Biochemist: What surface does this minibinder cover on its target, an MmcQ/YjbR family DNA-binding protein from Deinococcus?

The target sequence is MKLVSELRSMCAAFPGSRETFPFDHQNLVFKVGGEDRDTHNLAGIWKMYAMVNITEDPLRLLVKCDRVRSAALREQFPAIHPAAYFGGHWIFLPLDGTLPGGLVEELLRTSYQVVVTKSLPGRIRERLSAC

The 86-residue starting binder is GRKKKIMRLVKEIIKLLKEVMARKDDVAIENFYNMFSNAKTVEDLMEEANQNFLGFMGFYLSKKKDPTYKKIFKTLVEAMKEMEAL

Folding the sequences together gives this model.
């Protein structure tokens, strides 16, 4: 995983995944969620699970990772850094080929799964499972 | 108390964001200001989406040299520390 196009392809395959530029024109956010028709919220409930600044070379991918796994990963891979100011559950992954093959993809999928499980309402999570 | 201090710091951030918006065309500053327009309480700020906005705001501002941006950054970091203590 080294290119924005590869990130977009993988994230587009996740159920309920969308992309947006919520902060500026450079930081592409991948979010998961859906419309909340039960509360008449057609704008929906959406939670970020990844972000990348598309102007960086090499790219750095922000993902959500639990504190225990984050600590183990950062000890094993010094190039993985905690994301300052993001509240302790987010890490930056360098997309420069220095991480083991498949690790970026695994951590991206895990971030999606954690956000679906921990951050979405059950009614939206269940609709994602039915797809 | 702590929630009152947080809201005083937020009011100062809003004031400074308005000042920068009047002087610069900066889409990120406009988006930061719009977030605060919709997040009126400490409870609103604690919502995950707003916390992600604050995280990005801290990251974005930490790289800026402009004196007003530095003042916003310092005030934001103080507010974030107070929110962590809740």
């Amino acid at each position: 995983m080294k290119l924005v196009s590869e990130l977009r392809s993988m994230c587009a395959a996740f159920p309920g995944s969308r992309e947006t530029f919520p902060f500026d024109h450079q930081n592409l956010v991948f979010k998961v969620g859906g419309e909340d028709r039960d509360t008449h919220n057609l704008a929906g409930i959406w939670k970020m699970y990844a972000m990348v600044n598309i102007t960086e070379d090499p790219l750095r991918l922000l993902v959500k990772c639990d504190r225990v796994r984050s600590a183990a990963l950062r000890e094993q891979f010094p190039a993985i850094h905690p994301a300052a100011y993001f509240g302790g559950h987010w890490i930056f992954l360098p997309l420069d080929g220095t991480l083991p093959g498949g690790l970026v993809e695994e951590l991206l999928r895990t971030s999606y799964q954690v956000v679906v499980t921990k951050s979405l309402p059950g009614r939206i999570r269940e609709r994602l499972s039915a797809c | 108390g702590r929630k009152k201090k947080i809201m005083r710091l937020v009011k100062e951030i809003i004031k400074l964001l308005k000042e920068v918006m009047a002087r610069k065309d900066d889409v990120a500053i406009e988006n930061f200001y719009n977030m605060f327009s919709n997040a009126k309480t400490v409870e609103d700020l604690m919502e995950e989406a707003n916390q992600n906005f604050l995280g990005f705001m801290g990251f974005y501002l930490s790289k800026k040299k402009d004196p007003t941006y530095k003042k916003i950054f310092k005030t934001l970091v103080e507010a974030m520390k107070e929110m962590e203590a809740l």

Structural biologist: It covers strands and loops bearing the target's Phe23, Met48, Met51, Tyr85 and Phe86, along with charged residues such as Lys64. Everything I say about binding, structures and outcomes alike, comes from computation rather than measurement. Each variant is made from the current lead and compared with it, beginning with the starting binder.

Biochemist: What does N52A do in the binder's helix 4?

Structural biologist: Predicted affinity falls sharply. Asn52 rests against the target's Met48, and with alanine the binder has no reliable placement. A methyl group may be too small for that space.

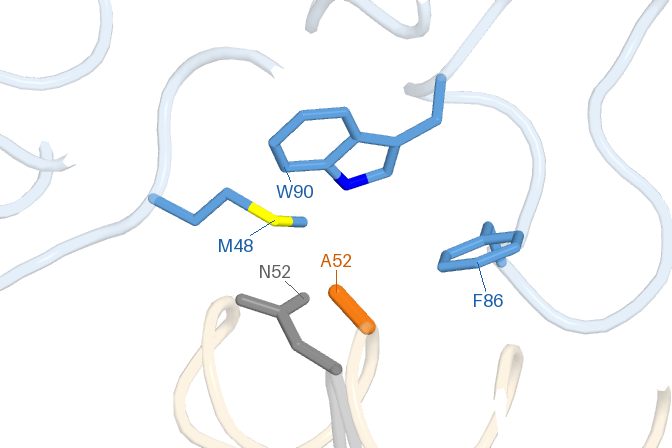
N52A beside target Met48, Phe86 and Trp90, with the old side chain gray, the new one orange and target residues blue. Here and below, any dashes link polar atoms that lie close in one sampled model; a bond that most other predictions lack is treated as absent in the text.

Biochemist: And E48D, in the same helix?

Structural biologist: It is far inferior by the score. The binder's Glu48 forms a salt bridge with target Lys64 and a hydrogen bond with target Ser119. With aspartate, the binding mode is uncertain. It keeps the charge but is one methylene shorter, so reach probably matters.

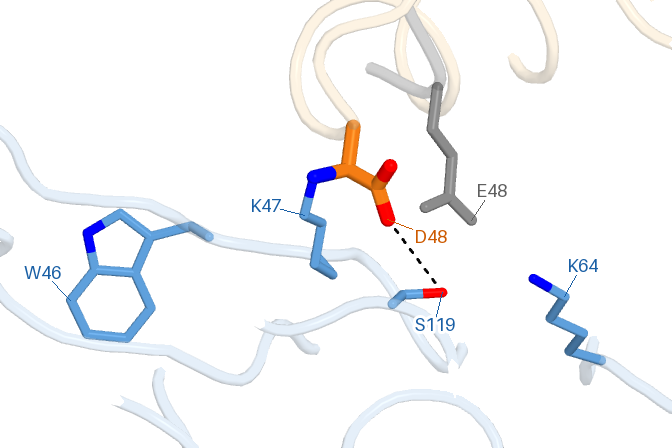
E48D with target Trp46, Lys47, Lys64 and Ser119.

Biochemist: What about N31Y, in helix 2?

Structural biologist: Predicted affinity falls steeply. Asn31 hydrogen-bonds to the backbone of target Pro22 and Phe23 and lies against the latter. The variant yields no convincing complex, perhaps because tyrosine cannot place a polar group where the compact amide sits.

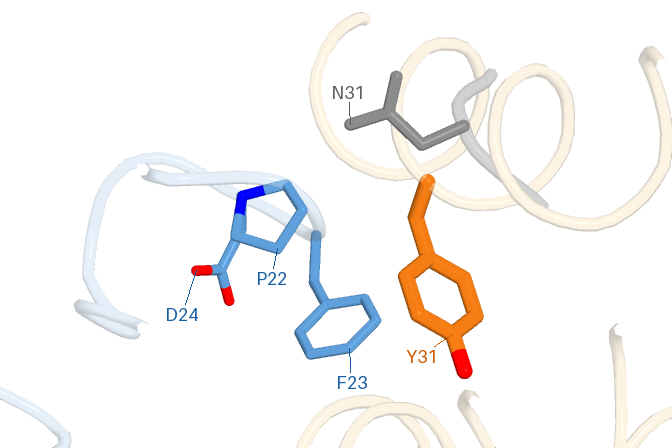
N31Y overlaid on the earlier design's pose, near target Pro22, Phe23 and Asp24.

Biochemist: How does F56H fare?

Structural biologist: By the score, it is much inferior. Phe56, in helix 4, nestles among target Phe23, Asn27, Met51 and Phe86. Histidine leaves the docking unresolved, and its smaller, polar ring presumably suits this largely hydrophobic patch poorly.

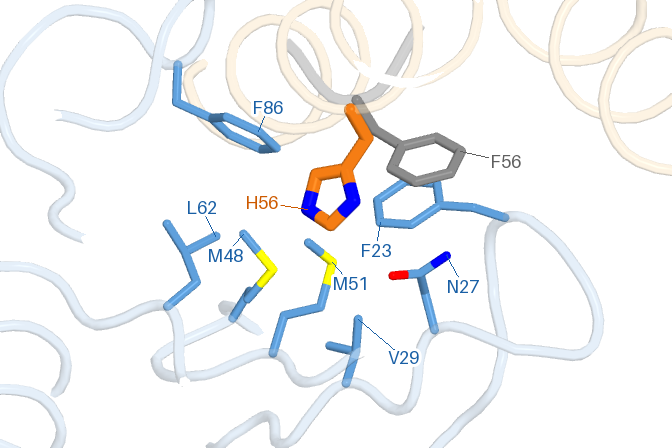
F56H superimposed on the earlier design's pose, among target Phe23, Asn27, Met51 and Phe86.

Biochemist: And F56Y?

Structural biologist: Again predicted affinity falls a long way, and no dependable arrangement replaces phenylalanine's packing. Tyrosine adds only a hydroxyl, which suggests little tolerance here for extra length or polarity.

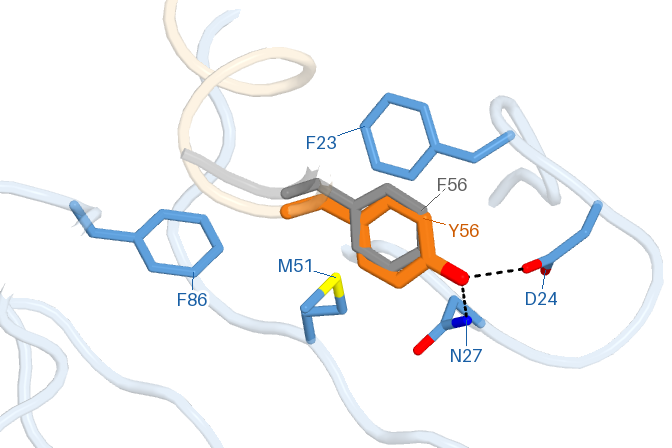
F56Y with target Phe23, Asn27, Met51 and Phe86.

Biochemist: What happens with N52Y?

Structural biologist: The variant is far inferior by the score. Asparagine's contact with target Met48 gives way to an ill-defined complex. Since alanine also loses, the site seems to prefer asparagine's intermediate size or its amide.

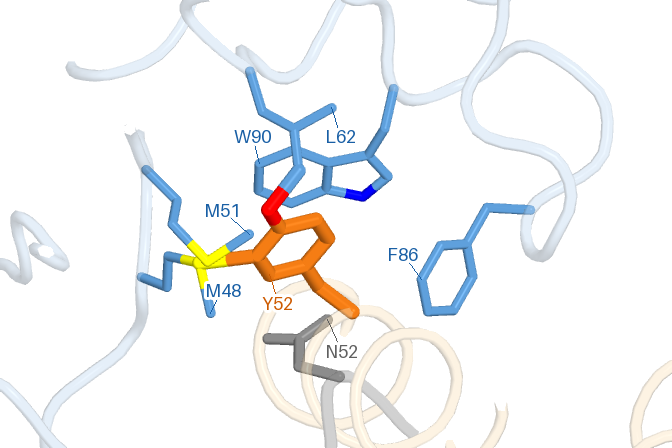
N52Y near target Met48, Met51, Phe86 and Trp90.

Biochemist: And G55M, further along helix 4?

Structural biologist: Predicted affinity falls heavily. Gly55 only grazes target Ala84, Tyr85 and Phe86, and the methionine variant cannot be placed with confidence. Having no side chain may be what lets the helix approach that loop.

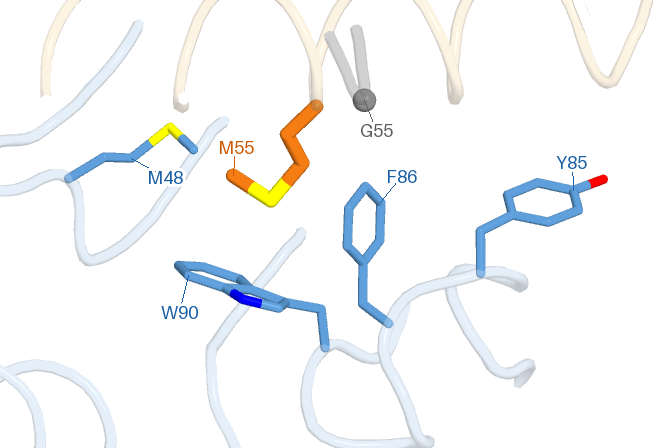
G55M beside target Met48, Tyr85, Phe86 and Trp90.

Biochemist: What does F59E do?

Structural biologist: Predicted affinity rises, and this variant becomes the current lead. Phe59, in helix 4, merely brushes target Arg60, Tyr85 and Phe86. Glu59 lies against target Tyr85, Phe86 and Phe92, and binder Ser62 gains contact with that tyrosine. The flexible side chain may fit more easily than a rigid ring. Its charge might also suit nearby Arg60, although no salt bridge appears.

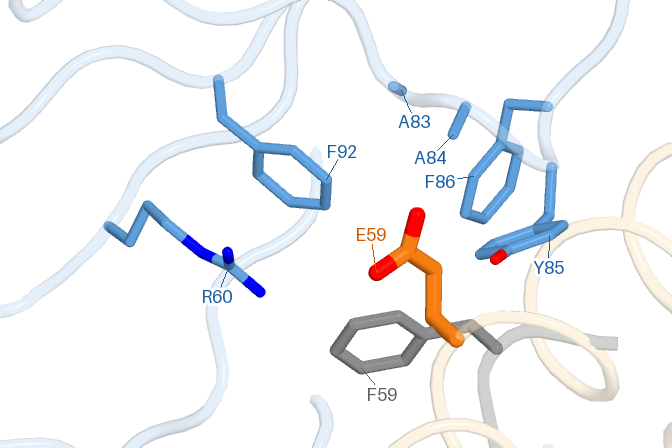
F59E with target Arg60, Tyr85, Phe86 and Phe92.

Biochemist: With Glu59 in place, how does N31D compare?

Structural biologist: It is much inferior by the score. In the current lead, Asn31 hydrogen-bonds to the backbone of target Phe23, whereas aspartate gives no trustworthy pose. It is similar in size but charged and lacks the amide's donor group. Together with tyrosine, that points to a need for a compact, neutral donor.

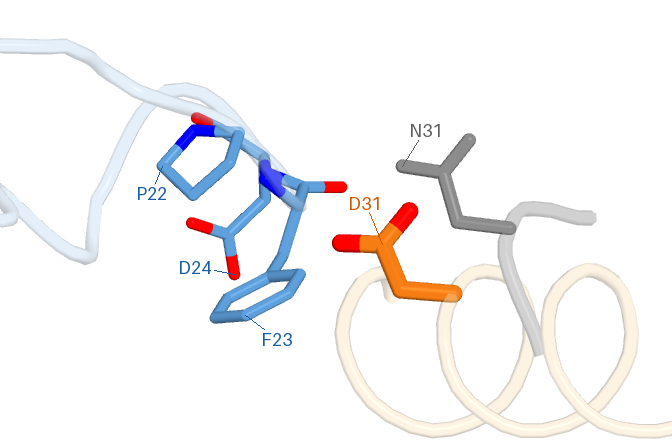
N31D beside target Pro22, Phe23 and Asp24.

Biochemist: And N38K, in helix 2?

Structural biologist: Predicted affinity is essentially unchanged, so the current lead keeps Asn38. Neither side chain makes lasting contact with the target, which may explain the tolerance. Binder Glu48 regains its hydrogen bond to target Ser119, absent in the current lead, without evident benefit.

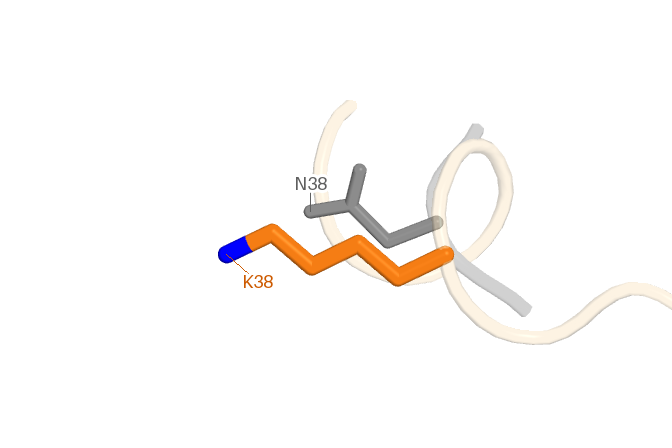
N38K, with no target residue close enough to be drawn.

Biochemist: What about F53I, in helix 4?

Structural biologist: Predicted affinity falls sharply. Both side chains touch target Phe23, but branched isoleucine may match that ring less well than another aromatic ring does. Elsewhere, binder Glu59 loses contact with target Tyr85 and Phe86, while binder Glu48 picks up the bond to target Ser119.

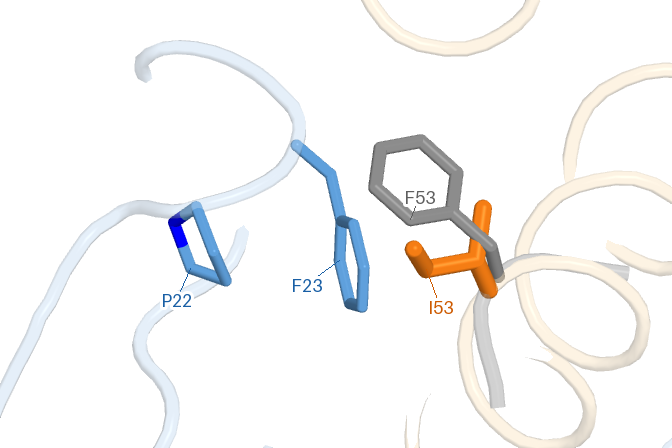
F53I next to target Pro22 and Phe23.

Biochemist: How does A28S come out?

Structural biologist: Far inferior by the score. At this helix 2 position, alanine and serine both only skim target Phe23 and Asp24, though binder Ser62 loses its contact with target Tyr85. The contacts do not account for so large an effect.

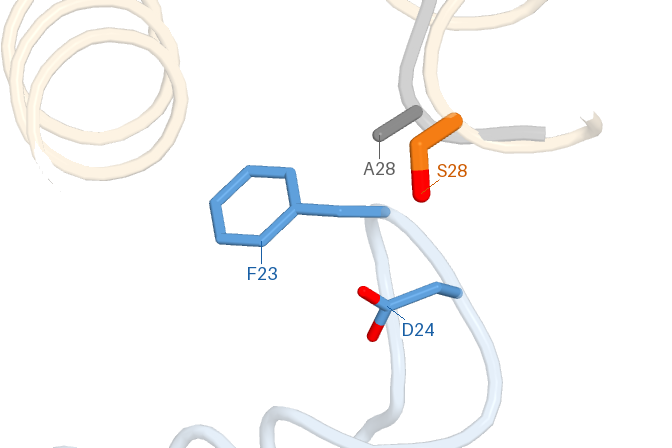
A28S near target Phe23 and Asp24.

Biochemist: And F36L, in the same helix?

Structural biologist: It is superior by the score, so Leu36 joins Glu59 in the current lead. Neither phenylalanine nor leucine steadily touches the target, so the effect may come through the binder's own packing. Binder Glu48 gains the bond to target Ser119, and binder Glu59 leaves target Tyr85 and Phe86. The same shifts accompany F53I, so they alone explain neither outcome.

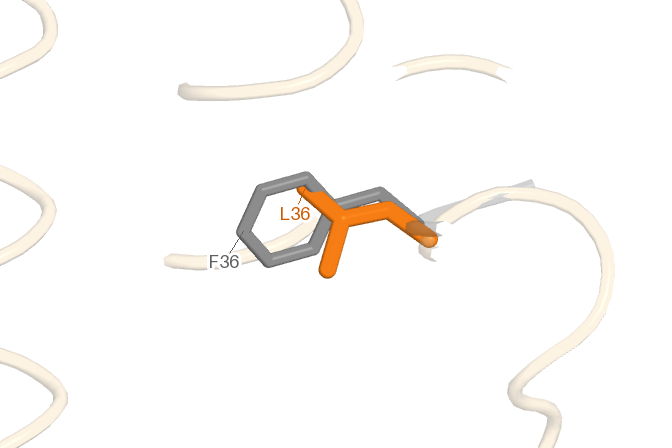
F36L, with no target residue near enough to show.

Biochemist: On that background, what does F56L do?

Structural biologist: Predicted affinity falls steeply. Phe56 now sits against target Phe23, Asn27 and Met51, and leucine leaves the binder without a clear placement. Hydrophobicity alone is apparently insufficient.

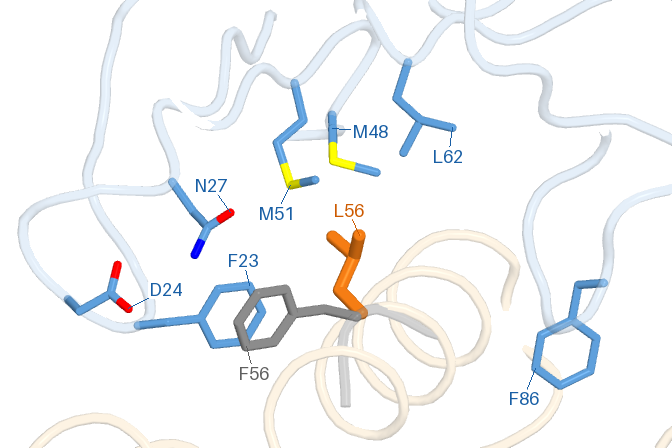
F56L among target Phe23, Asn27, Met51 and Phe86.

Biochemist: And N52F?

Structural biologist: It is inferior by the score. Where Asn52 touches target Met48, phenylalanine also reaches target Phe23, Met51, Leu62, Phe86 and Trp90. Broader contact need not mean better fit, and all the replacements here are consistent with a preference for a modest, polar side chain.

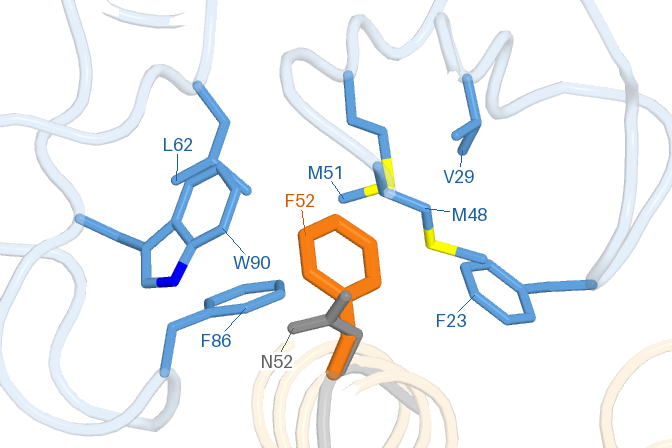
N52F with target Phe23, Met48, Met51, Leu62, Phe86 and Trp90.

Biochemist: What happens with F56M?

Structural biologist: There is a large fall in predicted affinity. The ring's packing against target Phe23, Asn27 and Met51 gives way to an uncertain complex. Taken with histidine, tyrosine and leucine, this suggests that the site needs a flat, nonpolar ring.

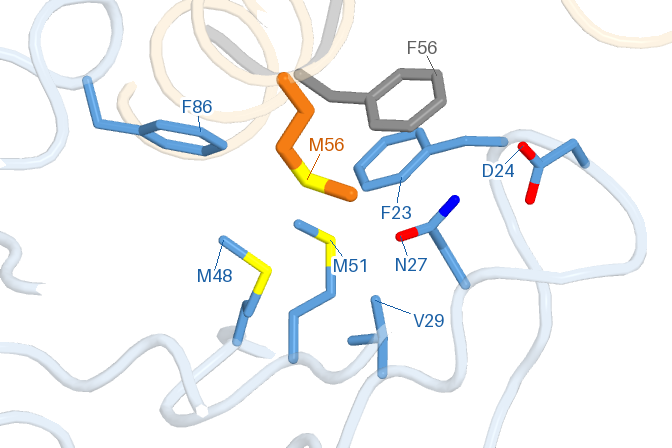
F56M overlaid on the earlier design's pose, near target Phe23, Asn27 and Met51.

Biochemist: And A49N, in helix 4?

Structural biologist: Predicted affinity rises, and the mutation enters the current lead. Ala49 has no persistent target contact, whereas Asn49 hydrogen-bonds to the backbone of target Trp46, plausibly anchoring this end of the helix. The target's Lys47 also switches its salt bridge from binder Glu48 to binder Glu47, in the adjoining loop.

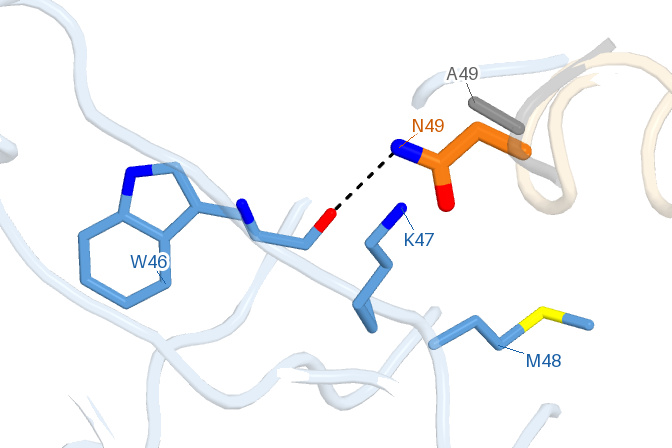
A49N beside target Trp46, Lys47 and Met48.

Biochemist: Which design ranks highest overall?

Structural biologist: The one carrying F59E, F36L and A49N. It is far superior to the start by the score, and its interface is predicted with confidence.

Its sequence is GRKKKIMRLVKEIIKLLKEVMARKDDVAIENFYNMLSNAKTVEDLMEENNQNFLGFMGEYLSKKKDPTYKKIFKTLVEAMKEMEAL

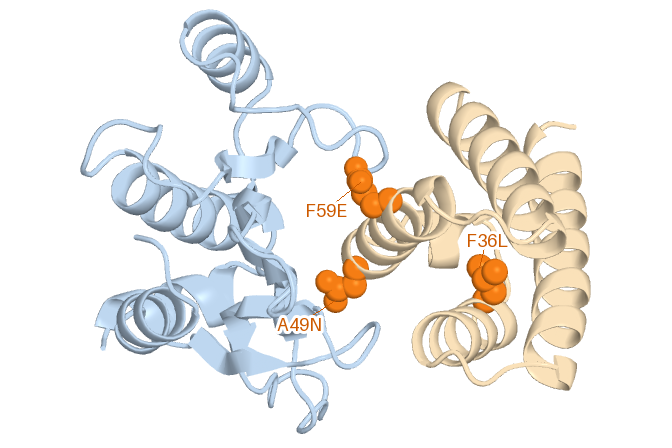
The whole final complex, with the target pale blue, the binder pale orange and the side chains changed by F36L, A49N and F59E as orange spheres.

Biochemist: So what does this target want from a binder?

Structural biologist: The predictions favor an aromatic center, with binder Phe53 and Phe56 against target Phe23, and Phe56 also meeting target Asn27 and Met51. Around it they favor polar side chains of particular lengths. The binder's Asn31 and Asn49 bond to the target backbone, its Asn52 rests on target Met48, and its Glu48 reaches target Lys64 and Ser119. Glutamate is preferred to phenylalanine at binder position 59, beside target Phe92, and so is leucine at position 36, which makes no steady target contact.

They argue against replacing either central ring, shortening Glu48, or exchanging the amides at 31 and 52, even for a side chain that touches more of the target. Where the binder only skims the surface at Ala28 and Gly55, they favor keeping those small residues.